# Notebook: a nanobody against a YdhG-like domain-containing protein

The target was a YdhG-like domain-containing protein from Lactobacillales, and the binder was a nanobody. Every structure and outcome below was computed by a model; none was measured in a laboratory.

Target sequence: MNTFTEFISAIEDPKHRARVEEVLTWVSETFPQLKTRIAWNQPMFTDHGTFIVGFSISKKHMAFTPEEAGISHFEDDLKAAKIDHTKGIVRMPWDQPFNYELLKQMIEFNIQDKAKIDKFWRPVKRT

Starting nanobody sequence: EVQLVESGGGLVQAGGSLRLSCAASGFTFDYYATTWYRQAPGKEREWVAAIIFMGVTKYADSVKGRFTISRDNSKNTVYLQMNSLKPEDTAVYYCNVEILEGEDTTDDYWGQGTQVTVSS

The predicted pose of the binder on its target:
């Protein structure tokens, strides 16, 4: 699997497939500077070689991660909106509207916060 | 230096259980993919199970329902719980860790392996 089109085409449920296509297209159109990558058969968006956001699916939800730092930055907002999340993953149930505003804010945060980061992932130690 | 150490192998009777561990040291990334492979003498190394970022797990058909992969991120350790073992599961088990490093670059690391022997 090498493209977002292939990832989307492999989704069996037509409603899930349509949502995934809508969300991934929305990211590409809203942030045209981001590049796309498939890793471990999962879609990712990058900026100048650094990870910005990645997506996965399950039977119950579409999920995305902005790394743990991205989730921790928005923790109060996530709790106030009662959005299902772990330390590393935000979960968007298929039977609820997708929260584009949250996704937009997390992507914007990572673009800014990682503007000077050359490595794919955030470093654990700052120098 | 990245290092991987497998442990938990041994001799077990058919129907028994073992838990393999793959402990990683020398890196501080929160996101990586870990895959277990196995190799019996005279055979090619074969894929067994994987846990990737976001916690997605995958299994080879030959082990589905018998093996469970899990991860403890606080210890950088991945486990393979092997139940209902069969003589056909006899092999050296290797863990592989993949780390994304650049826009299209992936580095990988291998342990030295741990022997699993299942007697009938």
């Amino acid at each position: 699997m090498n493209t977002f089109t292939e990832f989307i085409s492999a989704i069996e449920d037509p409603k899930h497939r349509a949502r995934v296509e809508e969300v991934l297209t929305w990211v590409s159109e809203t942030f045209p500077q981001l590049k796309t990558r498939i890793a471990w058969n999962q879609p990712m968006f990058t900026d100048h070689g650094t990870f910005i956001v990645g997506f996965s699916i399950s039977k119950k939800h579409m999920a995305f991660t902005p790394e743990e730092a991205g989730i921790s930055h928005f923790e109060d907002d996530l709790k106030a909106a009662k959005i299902d999340h772990t330390k590393g993953i935000v979960r968007m149930p298929w039977d609820q509207p997708f929260n584009y505003e949250l996704l937009k804010q997390m992507i914007e945060f990572n673009i800014q916060d990682k503007a000077k980061i050359d490595k794919f992932w955030r470093p654990v130690k700052r120098t | 230096e990245v290092q991987l150490v497998e442990s938990g192998g041994g001799l077990v009777q058919a129907g028994g259980s073992l838990r393999l561990s793959c402990a990683a040291s020398g890196f501080t990334f929160d996101y990586y993919a870990t895959t277990w492979y196995r190799q019996a003498p005279g055979k090619e190394r074969e894929w067994v199970a994987a846990i990737i970022f976001m916690g997605v797990t995958k299994y080879a058909d030959s082990v589905k329902g018998r093996f469970t992969i899990s991860r403890d991120n606080s210890k950088n350790t991945v486990y393979l719980q092997m139940n209902s073992l069969k003589p056909e599961d006899t092999a050296v088990y290797y863990c592989n860790v993949e780390i994304l490093e650049g826009e299209d670059t992936t580095d990988d690391y291998w342990g030295q392996g741990t022997q699993v022997t299942v007697s009938s």

Numbering runs sequentially along each chain as shown, so nanobody positions may differ from standard antibody numbering.

The site on the target mixed greasy and charged surface. W40 stood near its middle, with M44, F55, F64, T65 and I89 on one side and F120 and W121 on another. Around these sat positive charges, K35, R37, K119 and R126, and one acidic patch, E67 and E68.

In the starting model all three binding loops of the nanobody took part. In CDR1, Y31 lay against target E67 and W121, and its side chain hydrogen-bonded to the backbone of E68. In CDR2, I52, F53 and M54 covered the greasy surface. In CDR3, L100 sat among target R37, A39, W40, M44, F120 and W121, while E103 formed a salt bridge with target K35.

## Trial 1: K58R

The edit was K58R, in CDR2, and predicted affinity stayed about the same, so the starting design remained the current lead. K58 had only grazed target W40 and N41. R58 settled more firmly against N41 but formed no salt bridge or hydrogen bond. Both side chains are long and positively charged, which probably explains why so little changed.

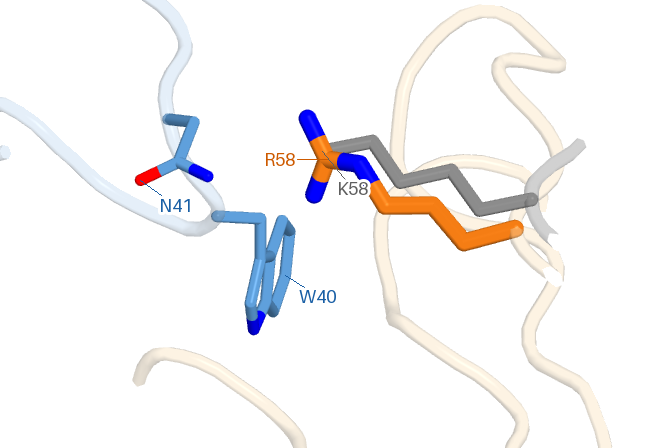
Close-up of K58R with target residues W40 and N41; the old side chain is gray, the new one orange and the target's residues blue. These views use one predicted model apiece and draw its polar contacts as dashes; some don't hold up in repeat predictions, and the text doesn't count them.

## Trial 2: T28D + E103D

Two edits were made together, T28D in CDR1 and E103D in CDR3. Predicted affinity was higher, and the pair became the current lead.

T28 had made only slight contact with target V124. D28 formed a salt bridge with target K119, lay against P123 and shared a backbone-to-backbone hydrogen bond with V124. At position 103 the salt bridge with target K35 survived the change. The shorter D103 side chain also hydrogen-bonded to T46 and to the backbone of G49, although the earlier backbone hydrogen bond to R37 was gone. Elsewhere, the backbones of F29, Y31 and F53 gained hydrogen bonds to target R126, W121 and Q42 respectively.

Acidic side chains beside lysines are a sensible match of charge, which may have helped. The two edits arrived together, so this trial could not divide the credit between them.

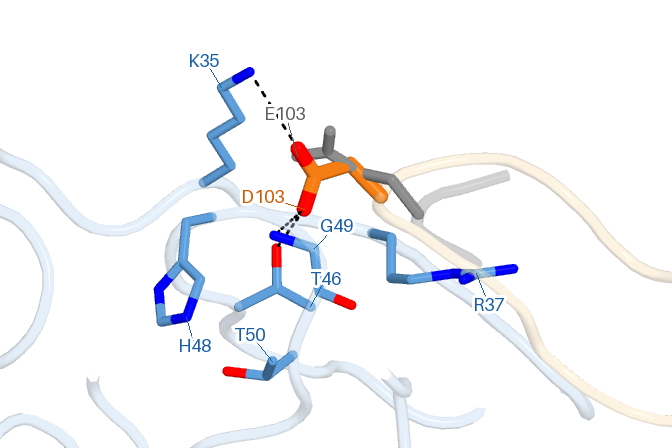
Close-up of E103D with target residues K35, R37, T46, H48, G49 and T50.

## Trial 3: D28L + L100Q

The edits were D28L in CDR1 and L100Q in CDR3, and together they were expected to reduce affinity by a large margin. The current lead stayed in place.

D28 had supplied the salt bridge with target K119, and L100 had filled the greasy surroundings of W40, M44, F120 and W121. The model could not place either replacement reliably, so there were no new contacts to interpret. Leucine cannot pair with a lysine's charge, and glutamine is more polar than leucine; either change could have contributed to the loss.

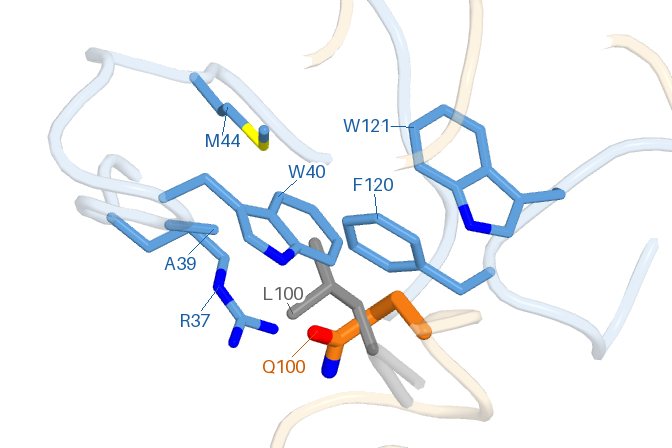
Close-up of L100Q with target residues R37, A39, W40, M44, F120 and W121.

## Trial 4: L100P

Here L100P, in CDR3, was tested alone. Predicted affinity fell, and the current lead was kept.

L100 had touched six target residues. P100 still met A39, W40 and F120, but lost R37, M44 and W121. Two hydrogen bonds disappeared elsewhere, one from the backbone of F53 to target Q42 and one between E98 and target W40. Proline is nonpolar too, so greasiness alone did not seem to be enough; its smaller, more rigid side chain probably covered less of the surface.

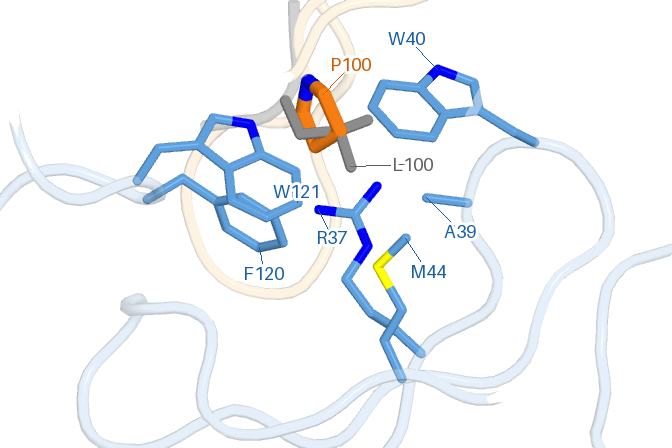
Close-up of L100P with target residues R37, A39, W40, M44, F120 and W121.

## Trial 5: D104E

The edit D104E, in CDR3, left predicted affinity about where it was, and the current lead did not change. D104 had only brushed target R37, and E104 did the same. The one other difference was that nanobody D30 no longer sat close to the like-charged E68 of the target, with no visible benefit to the ranking. Since the charge was the same and the contact slight in both versions, a neutral result seems reasonable.

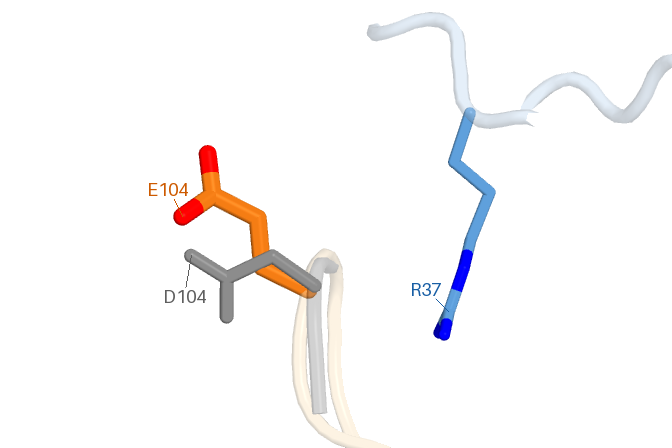
Close-up of D104E with target residue R37.

## Trial 6: D28G

With D28G, in CDR1, predicted affinity was lower, and the current lead stayed.

D28 had held three contacts: the salt bridge with target K119, packing against P123 and the backbone pairing with V124. G28 kept only a light touch on V124. The backbone hydrogen bond from neighboring F29 to target R126 was lost as well, while F53 gained a contact with G54. Glycine has no side chain to carry a charge, which probably accounts for much of the drop. This trial isolated position 28 and suggests that aspartate was useful there.

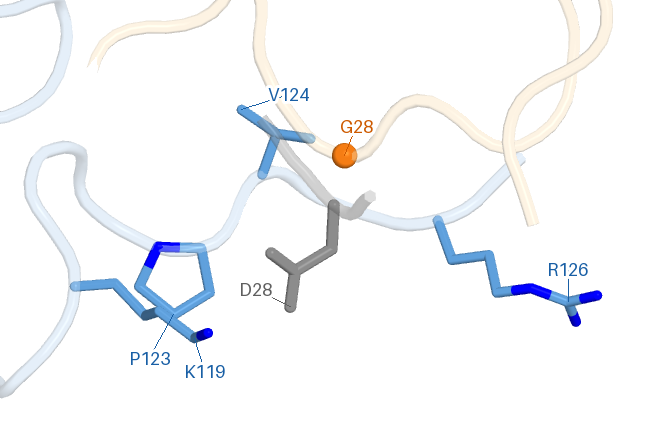
Close-up of D28G with target residues K119, P123, V124 and R126.

## Trial 7: E98K

E98K, at the start of the CDR3 contacts, was expected to reduce affinity, and the current lead was not replaced. E98 had hydrogen-bonded to target W40 and rested against it. K98 kept only marginal contact with that tryptophan, and the backbone hydrogen bond from F53 to target Q42 also vanished. The likely reason is the loss of the hydrogen bond to W40, which the lysine did not restore.

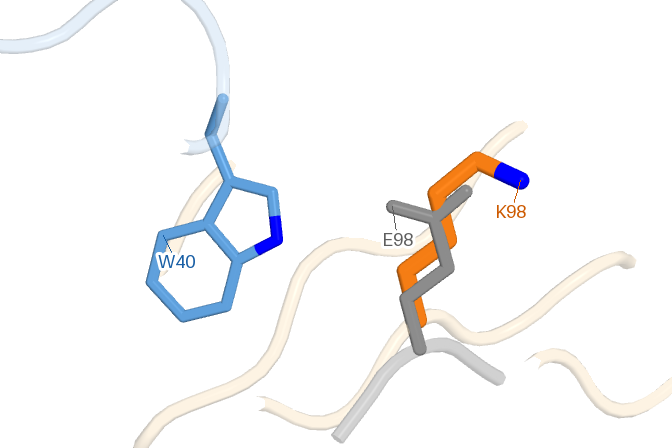
Close-up of E98K with target residue W40.

## Trial 8: F27Y + Y32R

Two CDR1 edits came together, F27Y and Y32R. Predicted affinity was probably lower, though less clearly than in other losing trials, and the current lead was retained.

F27 had touched target R126 lightly, and Y27 held no steady contact. Y32 had been at the margin of W40, whereas R32 ended up close to target R126, positive beside positive. D28 now formed a salt bridge with R126 but lost its packing on P123. F29 came away from W121, and Y31 lost its backbone hydrogen bond to the same residue. Repulsion between the two arginines is a plausible cause, but F27Y was never tested separately.

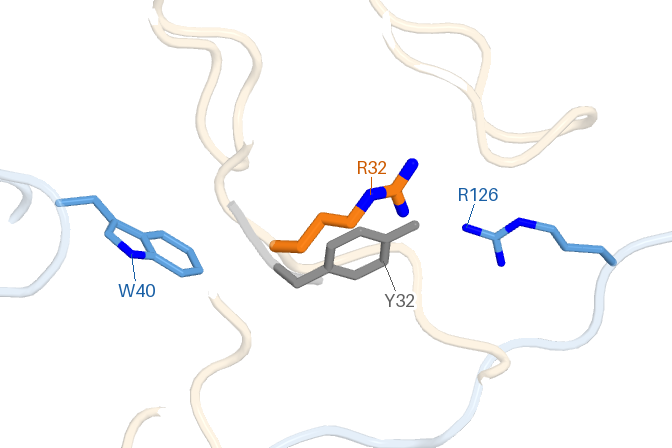
Close-up of Y32R with target residues W40 and R126.

## Trial 9: M54I + L100A

The edits were M54I in CDR2 and L100A in CDR3. Predicted affinity fell sharply, and the current lead stood.

M54 had reached into target F55, S56, F64, T65 and I89, while L100 had covered the surface around W40 and F120. Neither new side chain could be placed with confidence. Both edits shortened a greasy side chain at a well-filled position, so lost coverage is the likely theme. How much each contributed remained unknown.

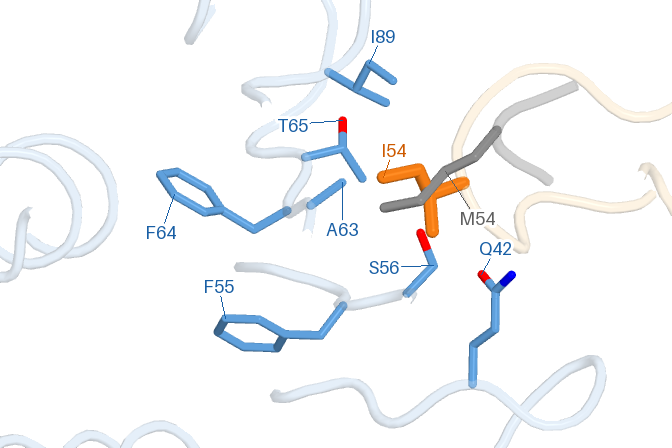
Close-up of M54I with target residues Q42, F55, S56, A63, F64, T65 and I89.

## Trial 10: F29T + D104E

F29T, in CDR1, was combined with D104E, in CDR3. Predicted affinity was about the same, so the current lead carried on.

F29 had lain against target W121, with its backbone hydrogen-bonded to R126. T29 kept both contacts, and E104 again did no more than skim R37. D104E had already looked neutral by itself, so F29T probably cost little too. The preserved contacts fit that reading.

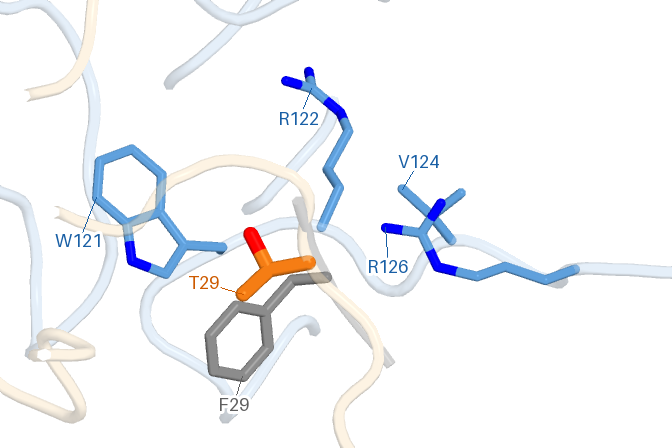
Close-up of F29T with target residues W121, R122, V124 and R126.

## Trial 11: L100E

L100E, in CDR3, produced a large drop in predicted affinity, and the current lead was unchanged.

E100 did gain a salt bridge with target R37, and it kept W40 and a backbone hydrogen bond to W121. But the side chain no longer covered A39, M44 or F120. In CDR1, D28 lost its contacts with P123 and V124, and F29 lost W121. One new charge pair apparently did not repay the cost of putting a charged group where a greasy one had been.

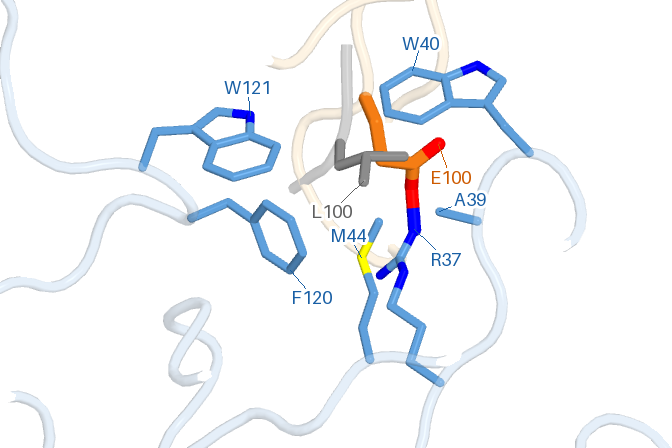
Close-up of L100E with target residues R37, A39, W40, M44, F120 and W121.

## Trial 12: A33E

The edit A33E, in CDR1, was predicted to weaken binding, and the current lead remained. A33 had rested against target W40, and E33 did so too. The losses were in CDR2, where the backbone of F53 gave up its hydrogen bond to target Q42 and M54 lost contact with F64. A larger, charged side chain beside the tryptophan may have disturbed the neighboring loop.

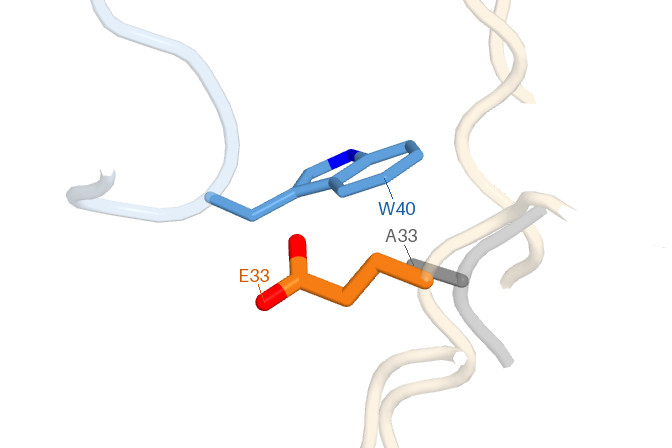
Close-up of A33E with target residue W40.

## Trial 13: I52F

I52F, in CDR2, was expected to enhance affinity, and it became the current lead. Both I52 and F52 lay against target W40, and no other listed contact changed. The contacts therefore do not fully explain the gain. A reasonable inference is that the larger, aromatic phenylalanine was a better partner for the tryptophan.

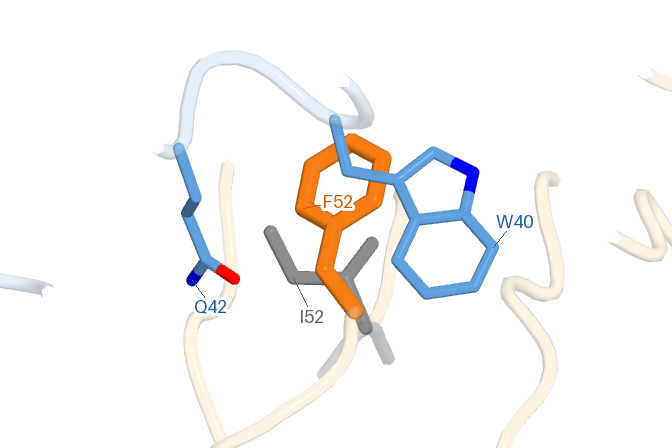
Close-up of I52F with target residues W40 and Q42.

## Trial 14: Y31H

For Y31H, in CDR1, predicted affinity was far lower, and the current lead was kept.

Y31 had touched target E67 and W121, and its side chain had hydrogen-bonded to the backbone of E68. H31 stayed against W121 and kept the backbone hydrogen bond to it, but lost both E67 and the bond to E68. L100 gained contact with W121, which did not make up the difference. Histidine is smaller than tyrosine and lacks its hydroxyl group, so it probably could not span the same ground.

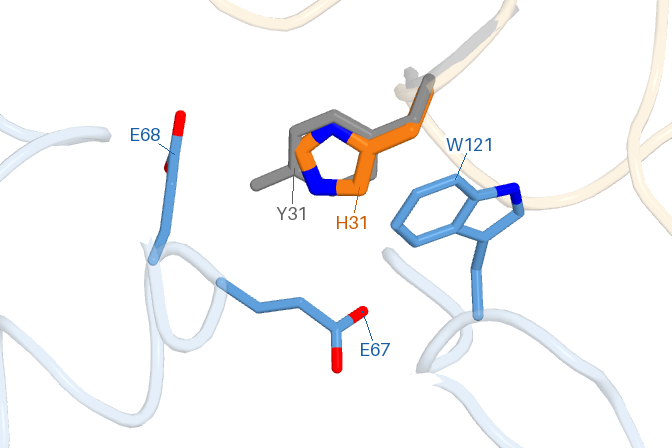
Close-up of Y31H with target residues E67, E68 and W121.

## Trial 15: F29S

F29S, in CDR1, brought another large fall in predicted affinity and did not displace the current lead. S29 still lay against target W121, but the backbone hydrogen bond to R126 was gone. L100 again gained contact with W121. Threonine had kept that backbone bond in the earlier trial and serine did not, which may separate the two outcomes. The size of the drop is still more than these contacts readily explain.

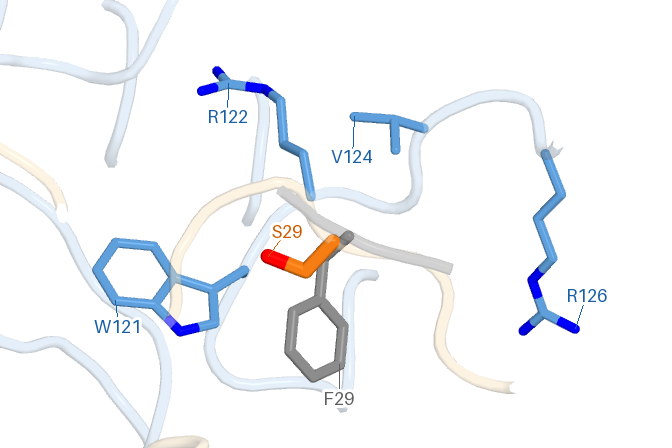
Close-up of F29S with target residues W121, R122, V124 and R126.

## Trial 16: F53L

With F53L, in CDR2, predicted affinity rose, and the edit was carried into the lead.

F53 had touched target W40, M44, F51, T65 and W121. L53 kept all of these except M44, along with the backbone hydrogen bond to Q42. In CDR3, L100 gained contact with W121 and the backbone of D103 gained a hydrogen bond to R37, while the backbone of E101 lost its own bond to R37. This was more a trade than a clear gain in contacts. Perhaps the smaller, still greasy leucine let the neighboring loops settle better.

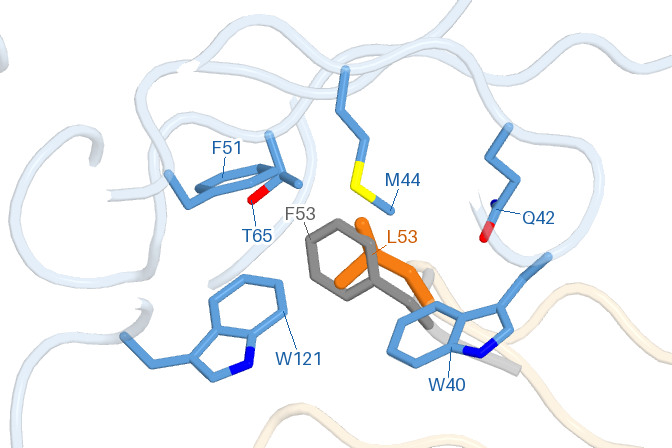
Close-up of F53L with target residues W40, Q42, M44, F51, T65 and W121.

## The final design

The overall best was the design carrying T28D + E103D + I52F + F53L. Its predicted affinity was far higher than that of the starting nanobody, and the model placed its interface with confidence.

Final nanobody sequence: EVQLVESGGGLVQAGGSLRLSCAASGFDFDYYATTWYRQAPGKEREWVAAIFLMGVTKYADSVKGRFTISRDNSKNTVYLQMNSLKPEDTAVYYCNVEILEGDDTTDDYWGQGTQVTVSS

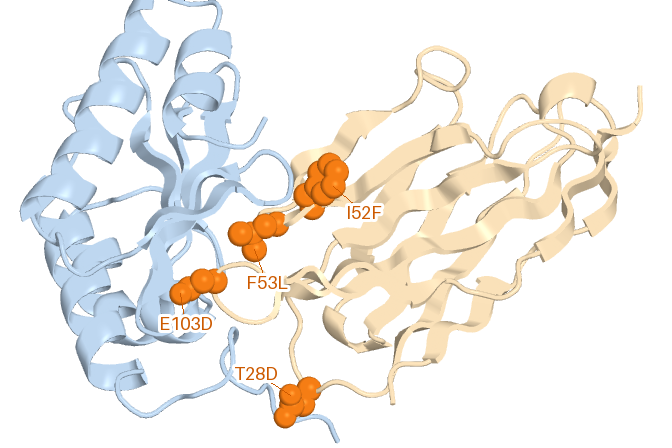
The whole final complex, with the target in pale blue, the binder in pale orange and the side chains that differ from the start as orange spheres.

## What this target wants from a binder

The predictions favor a greasy center with well-placed charges around it. Position 100 needs a side chain that is both nonpolar and large enough to cover target W40, F120 and W121. Leucine did this; proline and glutamate were each worse alone, and glutamine and alanine appeared only in losing pairs. M54 fills the neighboring surface around target F55, F64 and I89 and looks worth keeping, although it was changed only alongside L100.

Beside target W40, the predictions favor phenylalanine over isoleucine at position 52, leucine over phenylalanine at 53, and a small, uncharged alanine over glutamate at 33. Glutamate at 98 is preferred to lysine, probably for its hydrogen bond to W40.

In CDR1, Y31 should stay, since histidine lost its reach to E67 and E68. Position 29 seems to tolerate threonine but not serine. Aspartate at 28 is preferred to glycine, and leucine there appeared only in a losing pair. Its salt bridge with K119 was not among the confident contacts of the final model, so its value may also rest on its place beside P123 and V124.

Aspartate at 103 suits target K35, T46 and G49, but its separate benefit over glutamate was never isolated. Positions 58 and 104 mattered little in the conservative swaps tried. What to avoid is charge inside the greasy center, shortened side chains at filled positions and, more tentatively, added positive charge near target R126.